Engineer: The residue that stands out at this site is a histidine, set in a target loop just before a phenylalanine. The target is a 3-hydroxyacyl-ACP dehydratase from Desulfuromonadales, possibly just one domain of it, and the binder is a helical minibinder of 93 residues.

Target sequence: MNRMRKAIIASAVGPVELAEGSGKQSFSFDETFLGFAGHFPGYPILPGVLQNLLAQVVSEQVISDPVEFRAIQRAKFSRQLRPGDQIEVEVICRDKEGALYCATKMRVGSEEASSFTLILEKKATT

Starting design: MSKRFRALVKLIESFYDNAEDEVKDNPEKAKEAKKELEELKKKVEKAAKKGGPKYSIIAALLQELYEIVFDYFGDPKSREKVAKLTNLFFLQQ

Backbone model:
């Protein structure tokens, strides 16, 4: 498990709440989080690529198999995510023709910050 | 190949070419980084030949590059390079 994934897991506010095919987990990052480096000096904002990775980390707990992120659909980013925000990540995963479609919503309080669908594929675990 | 795919290939090549200098305290880590970057470049080139929505595929490839850079390249300049490309592709925040 790489440094960025370890730092994300360490920033979880609590355990993932799992249901059939879905999961919800909250995260909070302070200003020292690795993912803010270079984005941006003086005004840290969580980059969209890390919002995708956050959703993938939650989805991997729902799926219970190693997965590879293949594509994203219908991405919408409507609110900046900053140090100190408590970010609720909800994923709903469907298996469709050998690919996993994980619809994601990320919220701060009642305000939606982003939504997108990850297309993941299960890795060979040999 | 589109402008966005070309930019991603060039960035990967830059990290590949600088890996021995940037990871020089650990030659085995530099070798690992170069192998992962070469594999990612091949994925980018393969994706560039396929049709379909370019920016949806680029998000996954860019995330993979970001994870490689943060795992092997600890300097702020390397992180900034990837962050700038992220802004170009997604226009988030």
């Amino acid at each position: 498990m790489n440094r960025m994934r370890k730092a994300i897991i360490a920033s979880a506010v609590g355990p993932v709440e799992l249901a059939e095919g879905s999961g919800k987990q909250s995260f909070s990052f302070d200003e020292t989080f690795l993912g803010f480096a270079g984005h941006f000096p003086g005004y840290p904002i969580l980059p969209g690529v890390l919002q995708n990775l956050l959703a993938q980390v939650v989805s991997e707990q729902v799926i219970s198999d190693p997965v590879e992120f293949r594509a994203i659909q219908r991405a919408k980013f409507s609110r900046q995510l900053r140090p100190g925000d408590q970010i609720e990540v909800e994923v709903i995963c469907r298996d469709k023709e050998g690919a996993l479609y994980c619809a994601t919503k990320m919220r701060v309080g009642s305000e939606e910050a982003s939504s997108f669908t990850l297309i993941l594929e299960k890795k060979a675990t040999t | 190949m589109s402008k966005r795919f070309r930019a991603l290939v060039k960035l990967i090549e830059s990290f590949y070419d600088n890996a021995e200098d940037e990871v020089k305290d650990n030659p085995e880590k530099a070798k690992e980084a170069k192998k992962e970057l070469e594999e990612l470049k091949k994925k980018v080139e393969k994706a560039a030949k396929k049709g379909g929505p370019k920016y949806s595929i680029i998000a996954a490839l860019l995330q993979e590059l970001y994870e490689i850079v943060f795992d092997y390249f600890g300097d702020p300049k390397s992180r900034e390079k990837v962050a700038k490309l992220t802004n170009l592709f997604f226009l988030q925040q």

Analyst: That is the target's His39. The site also takes in helices and a strand running through the target's Phe69 to Ile72, and the binder meets it mainly with its third and fourth helices. Every structure and binding outcome here is a computational estimate, and none has been measured.

Engineer: In the binder's third helix, Glu67 hydrogen-bonds to the target's Asn2, forms a salt bridge with Arg5 and rests against Leu53. Is Glu67→Asp good or bad for predicted binding?

Analyst: Bad. The mutant has no reliable modelled pose, so its contacts are unknown. Aspartate keeps the charge, but it is shorter and less suited to a helix, and it may hold that charge awkwardly close to a nonpolar surface.

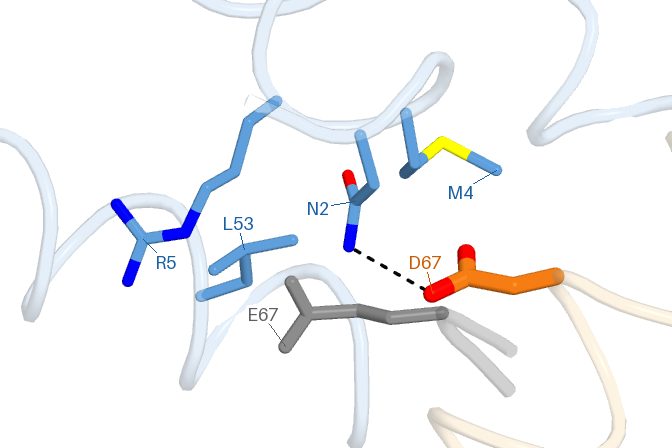
Binder Glu67→Asp near target Asn2, Met4, Arg5 and Leu53, with the old side chain gray, the new one orange and target residues blue. Here and below, any dashes link polar atoms that lie close in one sampled model; the discussion ignores those that don't recur across predictions.

Engineer: Ala60, in the same binder helix, lies against the target's Phe69 and Arg70. Hypothetically, would Ala60→Glu make binding worse or better?

Analyst: Worse, by prediction, and again no pose can be trusted. Glutamate may be too long and polar for this close approach to the strand, and the target's nearby Glu68 could repel it.

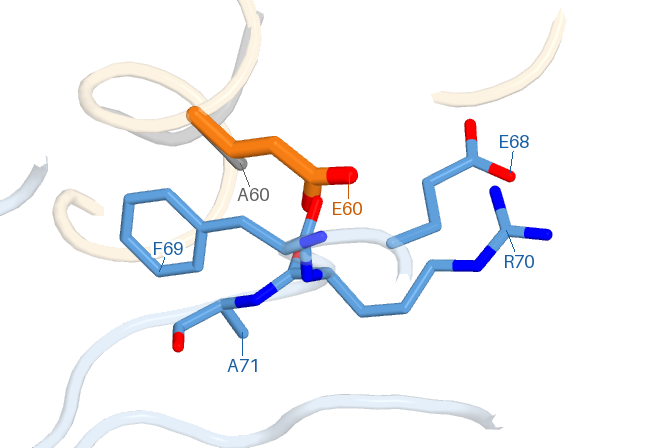
Binder Ala60→Glu, laid onto the earlier pose, beside target Glu68, Phe69, Arg70 and Ala71.

Engineer: The binder's Gln63 touches the target's Val49, Leu53 and Phe69, and hydrogen-bonds to Gln56 and the Leu53 backbone. Tell me whether Gln63→Ala leaves binding better or worse than the running best, still the starting design.

Analyst: Predicted binding is worse, with no convincing placement on the target. A methyl group can neither span that space nor make hydrogen bonds, so packing and polar anchoring probably go together.

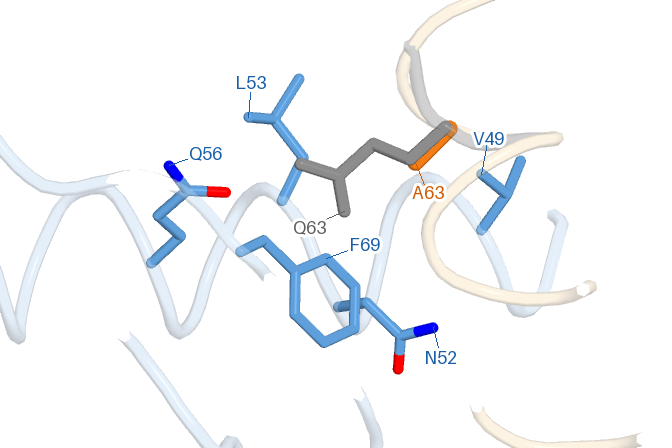
Binder Gln63→Ala, laid onto the earlier pose, among target Val49, Asn52, Leu53, Gln56 and Phe69.

Engineer: Serine offers a hydroxyl to those same partners. Is the Gln63→Ser mutant a poorer binder than the running best?

Analyst: Yes, it is expected to be poorer, and its pose is also uncertain. Polarity alone seems insufficient, since serine likely falls short of the groups that glutamine reaches.

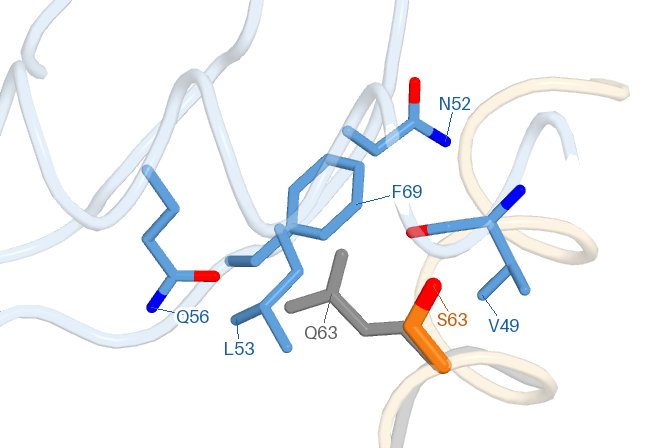
Binder Gln63→Ser, laid onto the earlier pose, among target Val49, Asn52, Leu53, Gln56 and Phe69.

Engineer: Back to the binder's Ala60, against the target's Phe69 and Arg70. Does Ala60→Pro leave affinity intact?

Analyst: Predicted affinity actually rises, by a large margin, and this becomes the running best. Proline keeps both contacts and adds the target's Ala71, although the binder's Ser56 stops packing on Ile72 and its Gln63 on Val49. Proline often disrupts helices, but here its compact, nonpolar ring plausibly fits the strand better than either a methyl or a long charged chain.

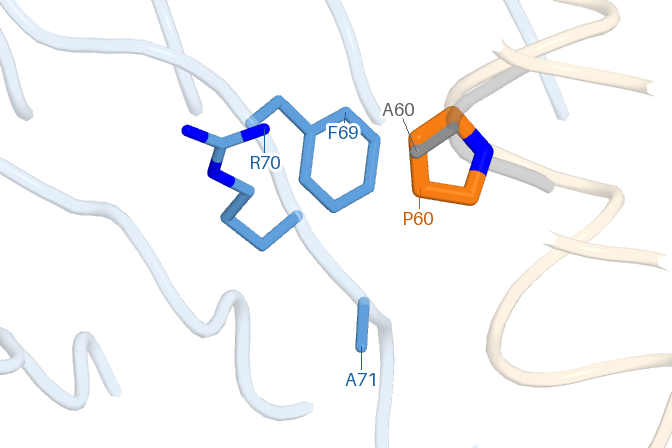
Binder Ala60→Pro against target Phe69, Arg70 and Ala71.

Engineer: On the binder's fourth helix, Asn87 hydrogen-bonds to the target's His39 and leans on Phe40. Good or bad for binding: Asn87→Asp?

Analyst: Very bad, in the prediction. Aspartate keeps the hydrogen bond and packs against both residues, and the binder's Phe90 even gains the target's Gly48, Val49 and Phe77. Those contacts don't explain the drop. One possibility is the cost of partly burying a negative charge where a neutral amide sits.

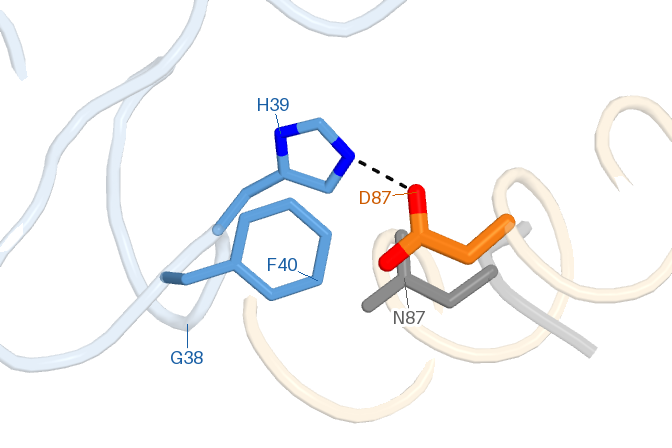
Binder Asn87→Asp beside target Gly38, His39 and Phe40.

Engineer: The binder's Phe70, in the third helix, nestles against the target's Met4, Leu34 and Ala37. Would Phe70→Tyr be expected to make binding worse or better?

Analyst: Much worse. Tyrosine still touches Met4 and Leu34 and makes hydrogen bonds involving the target's Arg3 and the Leu34 backbone, but it loses Ala37. In this design, accommodating the hydroxyl may pull the ring out of its preferred seat.

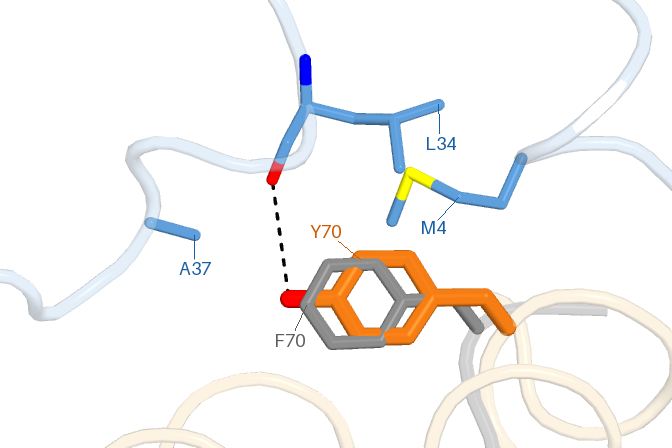
Binder Phe70→Tyr near target Met4, Leu34 and Ala37.

Engineer: Tell me whether Phe70→Trp, facing that same nonpolar patch, leaves binding better or worse than the running best.

Analyst: Far worse, as computed. Tryptophan retains the target's Met4, Leu34 and Ala37, and the binder's Phe90 again picks up Gly48, Val49 and Phe77. The larger ring may strain the fit, but the contacts show no clear cause.

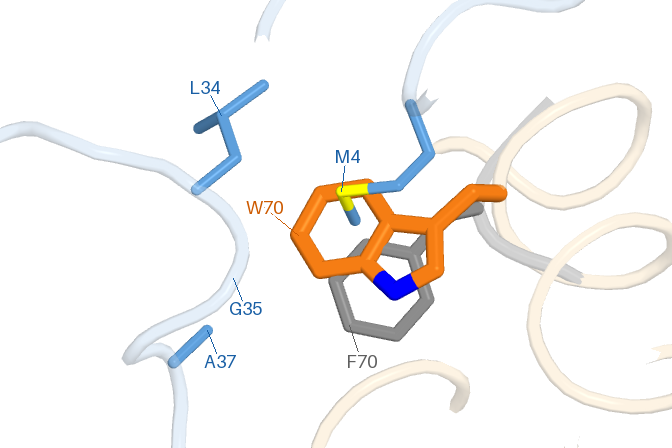
Binder Phe70→Trp near target Met4, Leu34, Gly35 and Ala37.

Engineer: Gln93, at the binder's tail, makes a backbone-to-backbone hydrogen bond with the target's Gly48 and touches its Gln80. Is the Gln93→Ile mutant a poorer binder?

Analyst: No, it is predicted to be about equivalent, so the glutamine stays. Isoleucine gives up those contacts and makes a backbone hydrogen bond to the target's Gln80. A chain end can rearrange easily, which may be why the exchange matters so little.

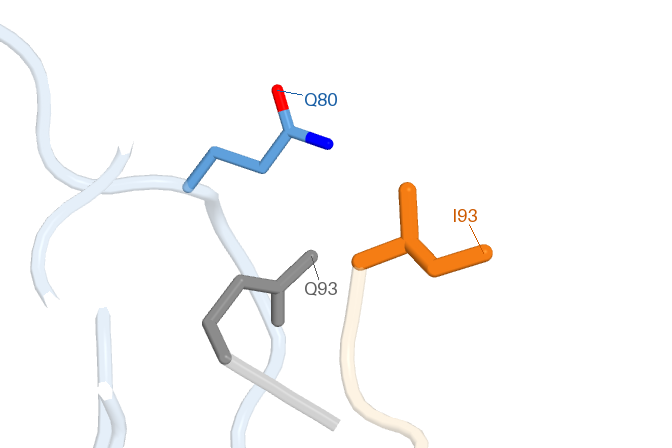
Binder Gln93→Ile beside target Gln80, with the old binder laid onto the new pose.

Engineer: Leu62, in the binder's third helix, touches the target's Val49. Does Leu62→Ala leave affinity intact?

Analyst: No, predicted affinity drops. Alanine makes no lasting contact with the target. The binder's Gln63 and Phe90 now touch Val49, but Gln63 loses its hydrogen bond to the Leu53 backbone, and the binder's Ala83 and Asn87 come off Gly38 and Phe40 respectively. Leucine's bulk may therefore help position both binder helices.

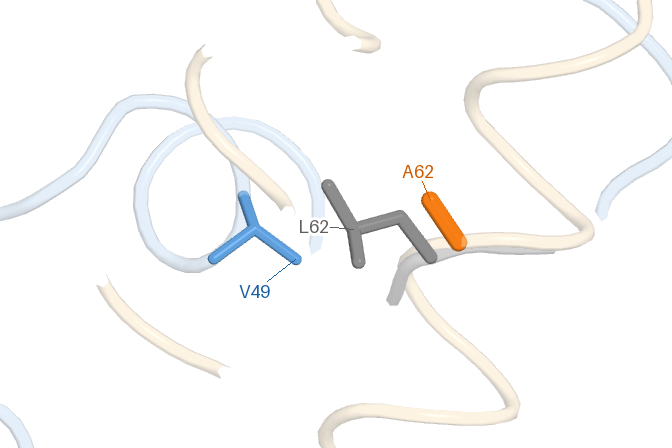
Binder Leu62→Ala near target Val49.

Engineer: Earlier in that helix, the binder's Tyr55 lies on the target's Ile72 and Ala75. Good or bad for binding: Tyr55→Phe?

Analyst: Good, by prediction, and it joins Pro60 in the running best. The ring keeps Ile72 and lets go of Ala75. Elsewhere, the binder's Gln63 gains Val49, its Tyr66 gains Met4 and its Phe90 gains Gly48. Removing a hydroxyl from nonpolar surroundings may let the binder settle more closely.

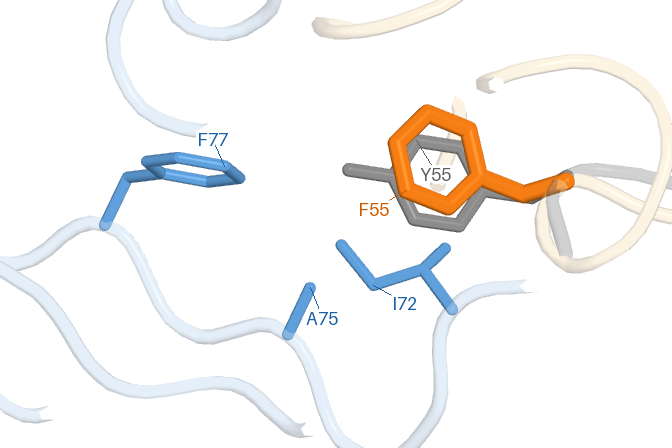
Binder Tyr55→Phe near target Ile72, Ala75 and Phe77.

Engineer: The binder's Phe90, in the fourth helix, now sits against the target's Gly48, Val49 and Phe77. Hypothetically, would Phe90→Tyr make binding worse or better?

Analyst: Better, as modelled, so this substitution is carried forward too. Tyrosine preserves the packing and adds a hydrogen bond to the target's Asn52. The likely advantage is that the hydroxyl finds a partner while the ring stays the same size.

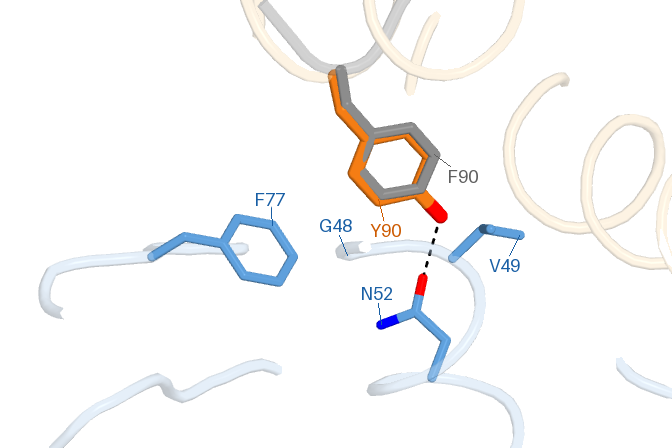
Binder Phe90→Tyr among target Gly48, Val49, Asn52 and Phe77.

Engineer: The binder's Glu67 still engages the target's Asn2, Arg5 and Leu53. Tell me whether Glu67→Leu leaves binding better or worse than the running best.

Analyst: Neither; predicted binding looks about equal, and glutamate stays. Leucine trades the hydrogen bond and salt bridge for packing on the target's Met4, while keeping Leu53. The binder's Gln63 loses its hydrogen bonds, and its Glu80 replaces its Ala83 against the target's Gly38. Nonpolar contact seems to compensate, so the charge is dispensable here. Aspartate, tried in the starting design, may offer neither glutamate's reach nor leucine's packing.

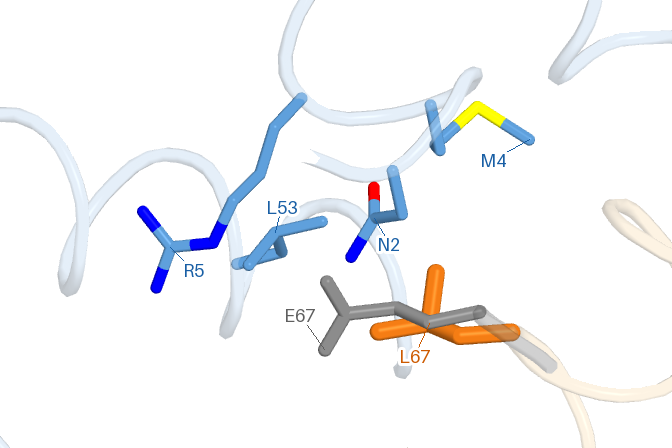
Binder Glu67→Leu near target Asn2, Met4, Arg5 and Leu53.

Engineer: With Phe55 and Tyr90 in place, the binder's Phe70 still contacts the target's Met4, Leu34 and Ala37. Is the Phe70→Tyr mutant of this design a poorer binder?

Analyst: No, this time it is computed to be roughly equivalent, and phenylalanine is retained. Tyrosine keeps all that packing and hydrogen-bonds to the backbone of Ala37 instead of Leu34. The same substitution thus goes from very costly to neutral, perhaps because the updated binder makes room for the hydroxyl without unseating the ring. Neither intervening substitution can be singled out as the cause.

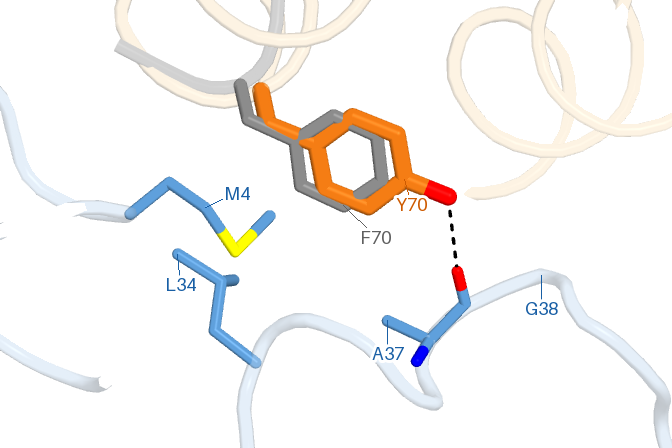
Binder Phe70→Tyr near target Met4, Leu34, Ala37 and Gly38.

Engineer: The binder's Pro60 covers the target's Phe69, Arg70 and Ala71. Does the reversion Pro60→Ala leave affinity intact?

Analyst: No, predicted affinity falls sharply, so proline stays. Alanine loses Ala71, and a salt bridge that appears between the binder's Lys43 and the target's Glu68 doesn't make up the difference. Proline's advantage holds in both backgrounds, consistent with a ring that fits the strand closely or shapes the helix usefully.

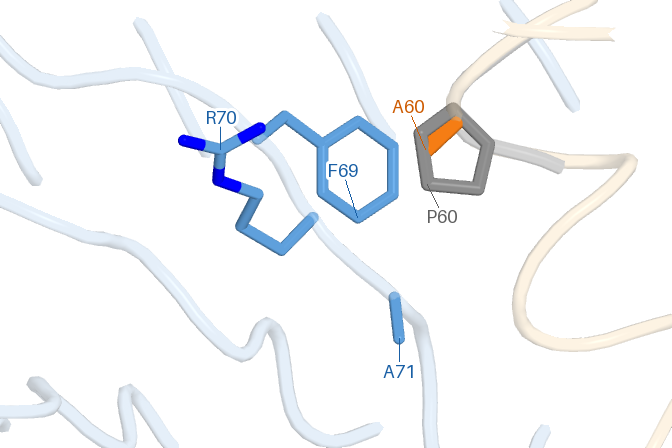
Binder Pro60→Ala against target Phe69, Arg70 and Ala71.

Engineer: The binder's Tyr90 packs against the target's Gly48, Val49 and Phe77 and hydrogen-bonds to Asn52. Good or bad for binding: Tyr90→Trp?

Analyst: Bad, in the prediction. Tryptophan keeps those interactions and adds a hydrogen bond to the Gly48 backbone. However, the binder's Gln63 loses its bond to the Leu53 backbone and its Ala83 leaves Gly38. The bulkier ring may satisfy its own neighbours while displacing the rest of the interface.

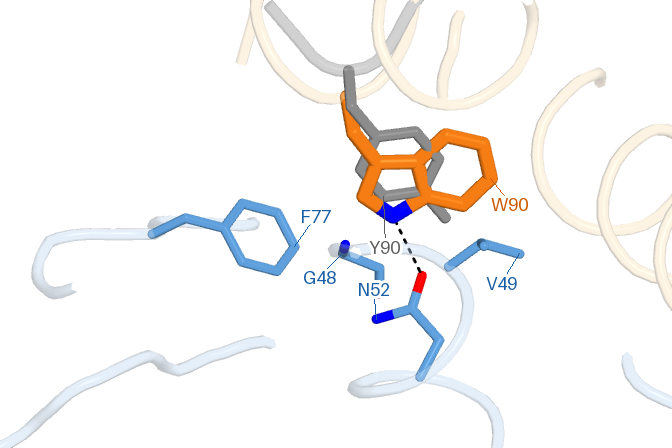
Binder Tyr90→Trp among target Gly48, Val49, Asn52 and Phe77.

Engineer: Which design comes out best overall?

Analyst: The one with Tyr55→Phe + Ala60→Pro + Phe90→Tyr. It has a confidently modelled interface and is predicted to bind far better than the start.

Final design: MSKRFRALVKLIESFYDNAEDEVKDNPEKAKEAKKELEELKKKVEKAAKKGGPKFSIIAPLLQELYEIVFDYFGDPKSREKVAKLTNLFYLQQ

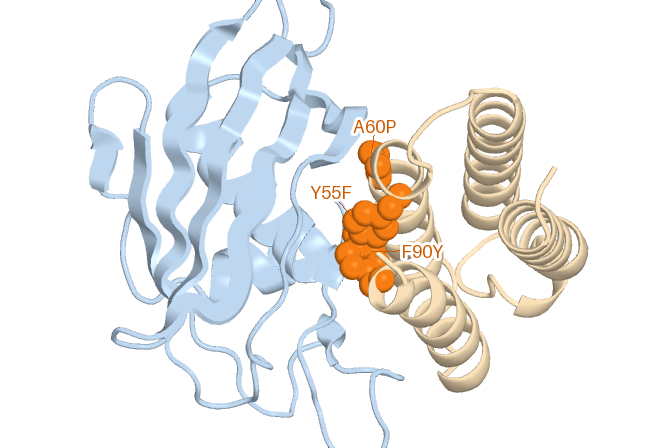
The whole final complex, with the target pale blue, the binder pale orange and side chains that differ from the start as orange spheres.

Engineer: So what does this target want from a binder?

Analyst: Along the target's strand, the predictions favor proline at binder position 60, against Phe69 to Ala71, and phenylalanine at 55, against Ile72. At the centre, they favor leucine's bulk at 62 and a long, polar glutamine at 63. Position 67 accepts glutamate or leucine. Position 70 is safest as phenylalanine, with tyrosine tolerated only in the later design. In the fourth helix, they favor neutral asparagine at 87, beside the target's His39 and Phe40, and tyrosine at 90, reaching its Asn52. The binder's Ser56, Tyr66, Asp71 and Thr86 also contact the target, but their preferences are untested.

The predictions argue against glutamate at 60, aspartate at 67 or 87, small side chains at 62 or 63, and tryptophan at 70 or 90. They favor close fit over sheer size, and an extra hydrogen bond seems to help only when the surrounding contacts survive.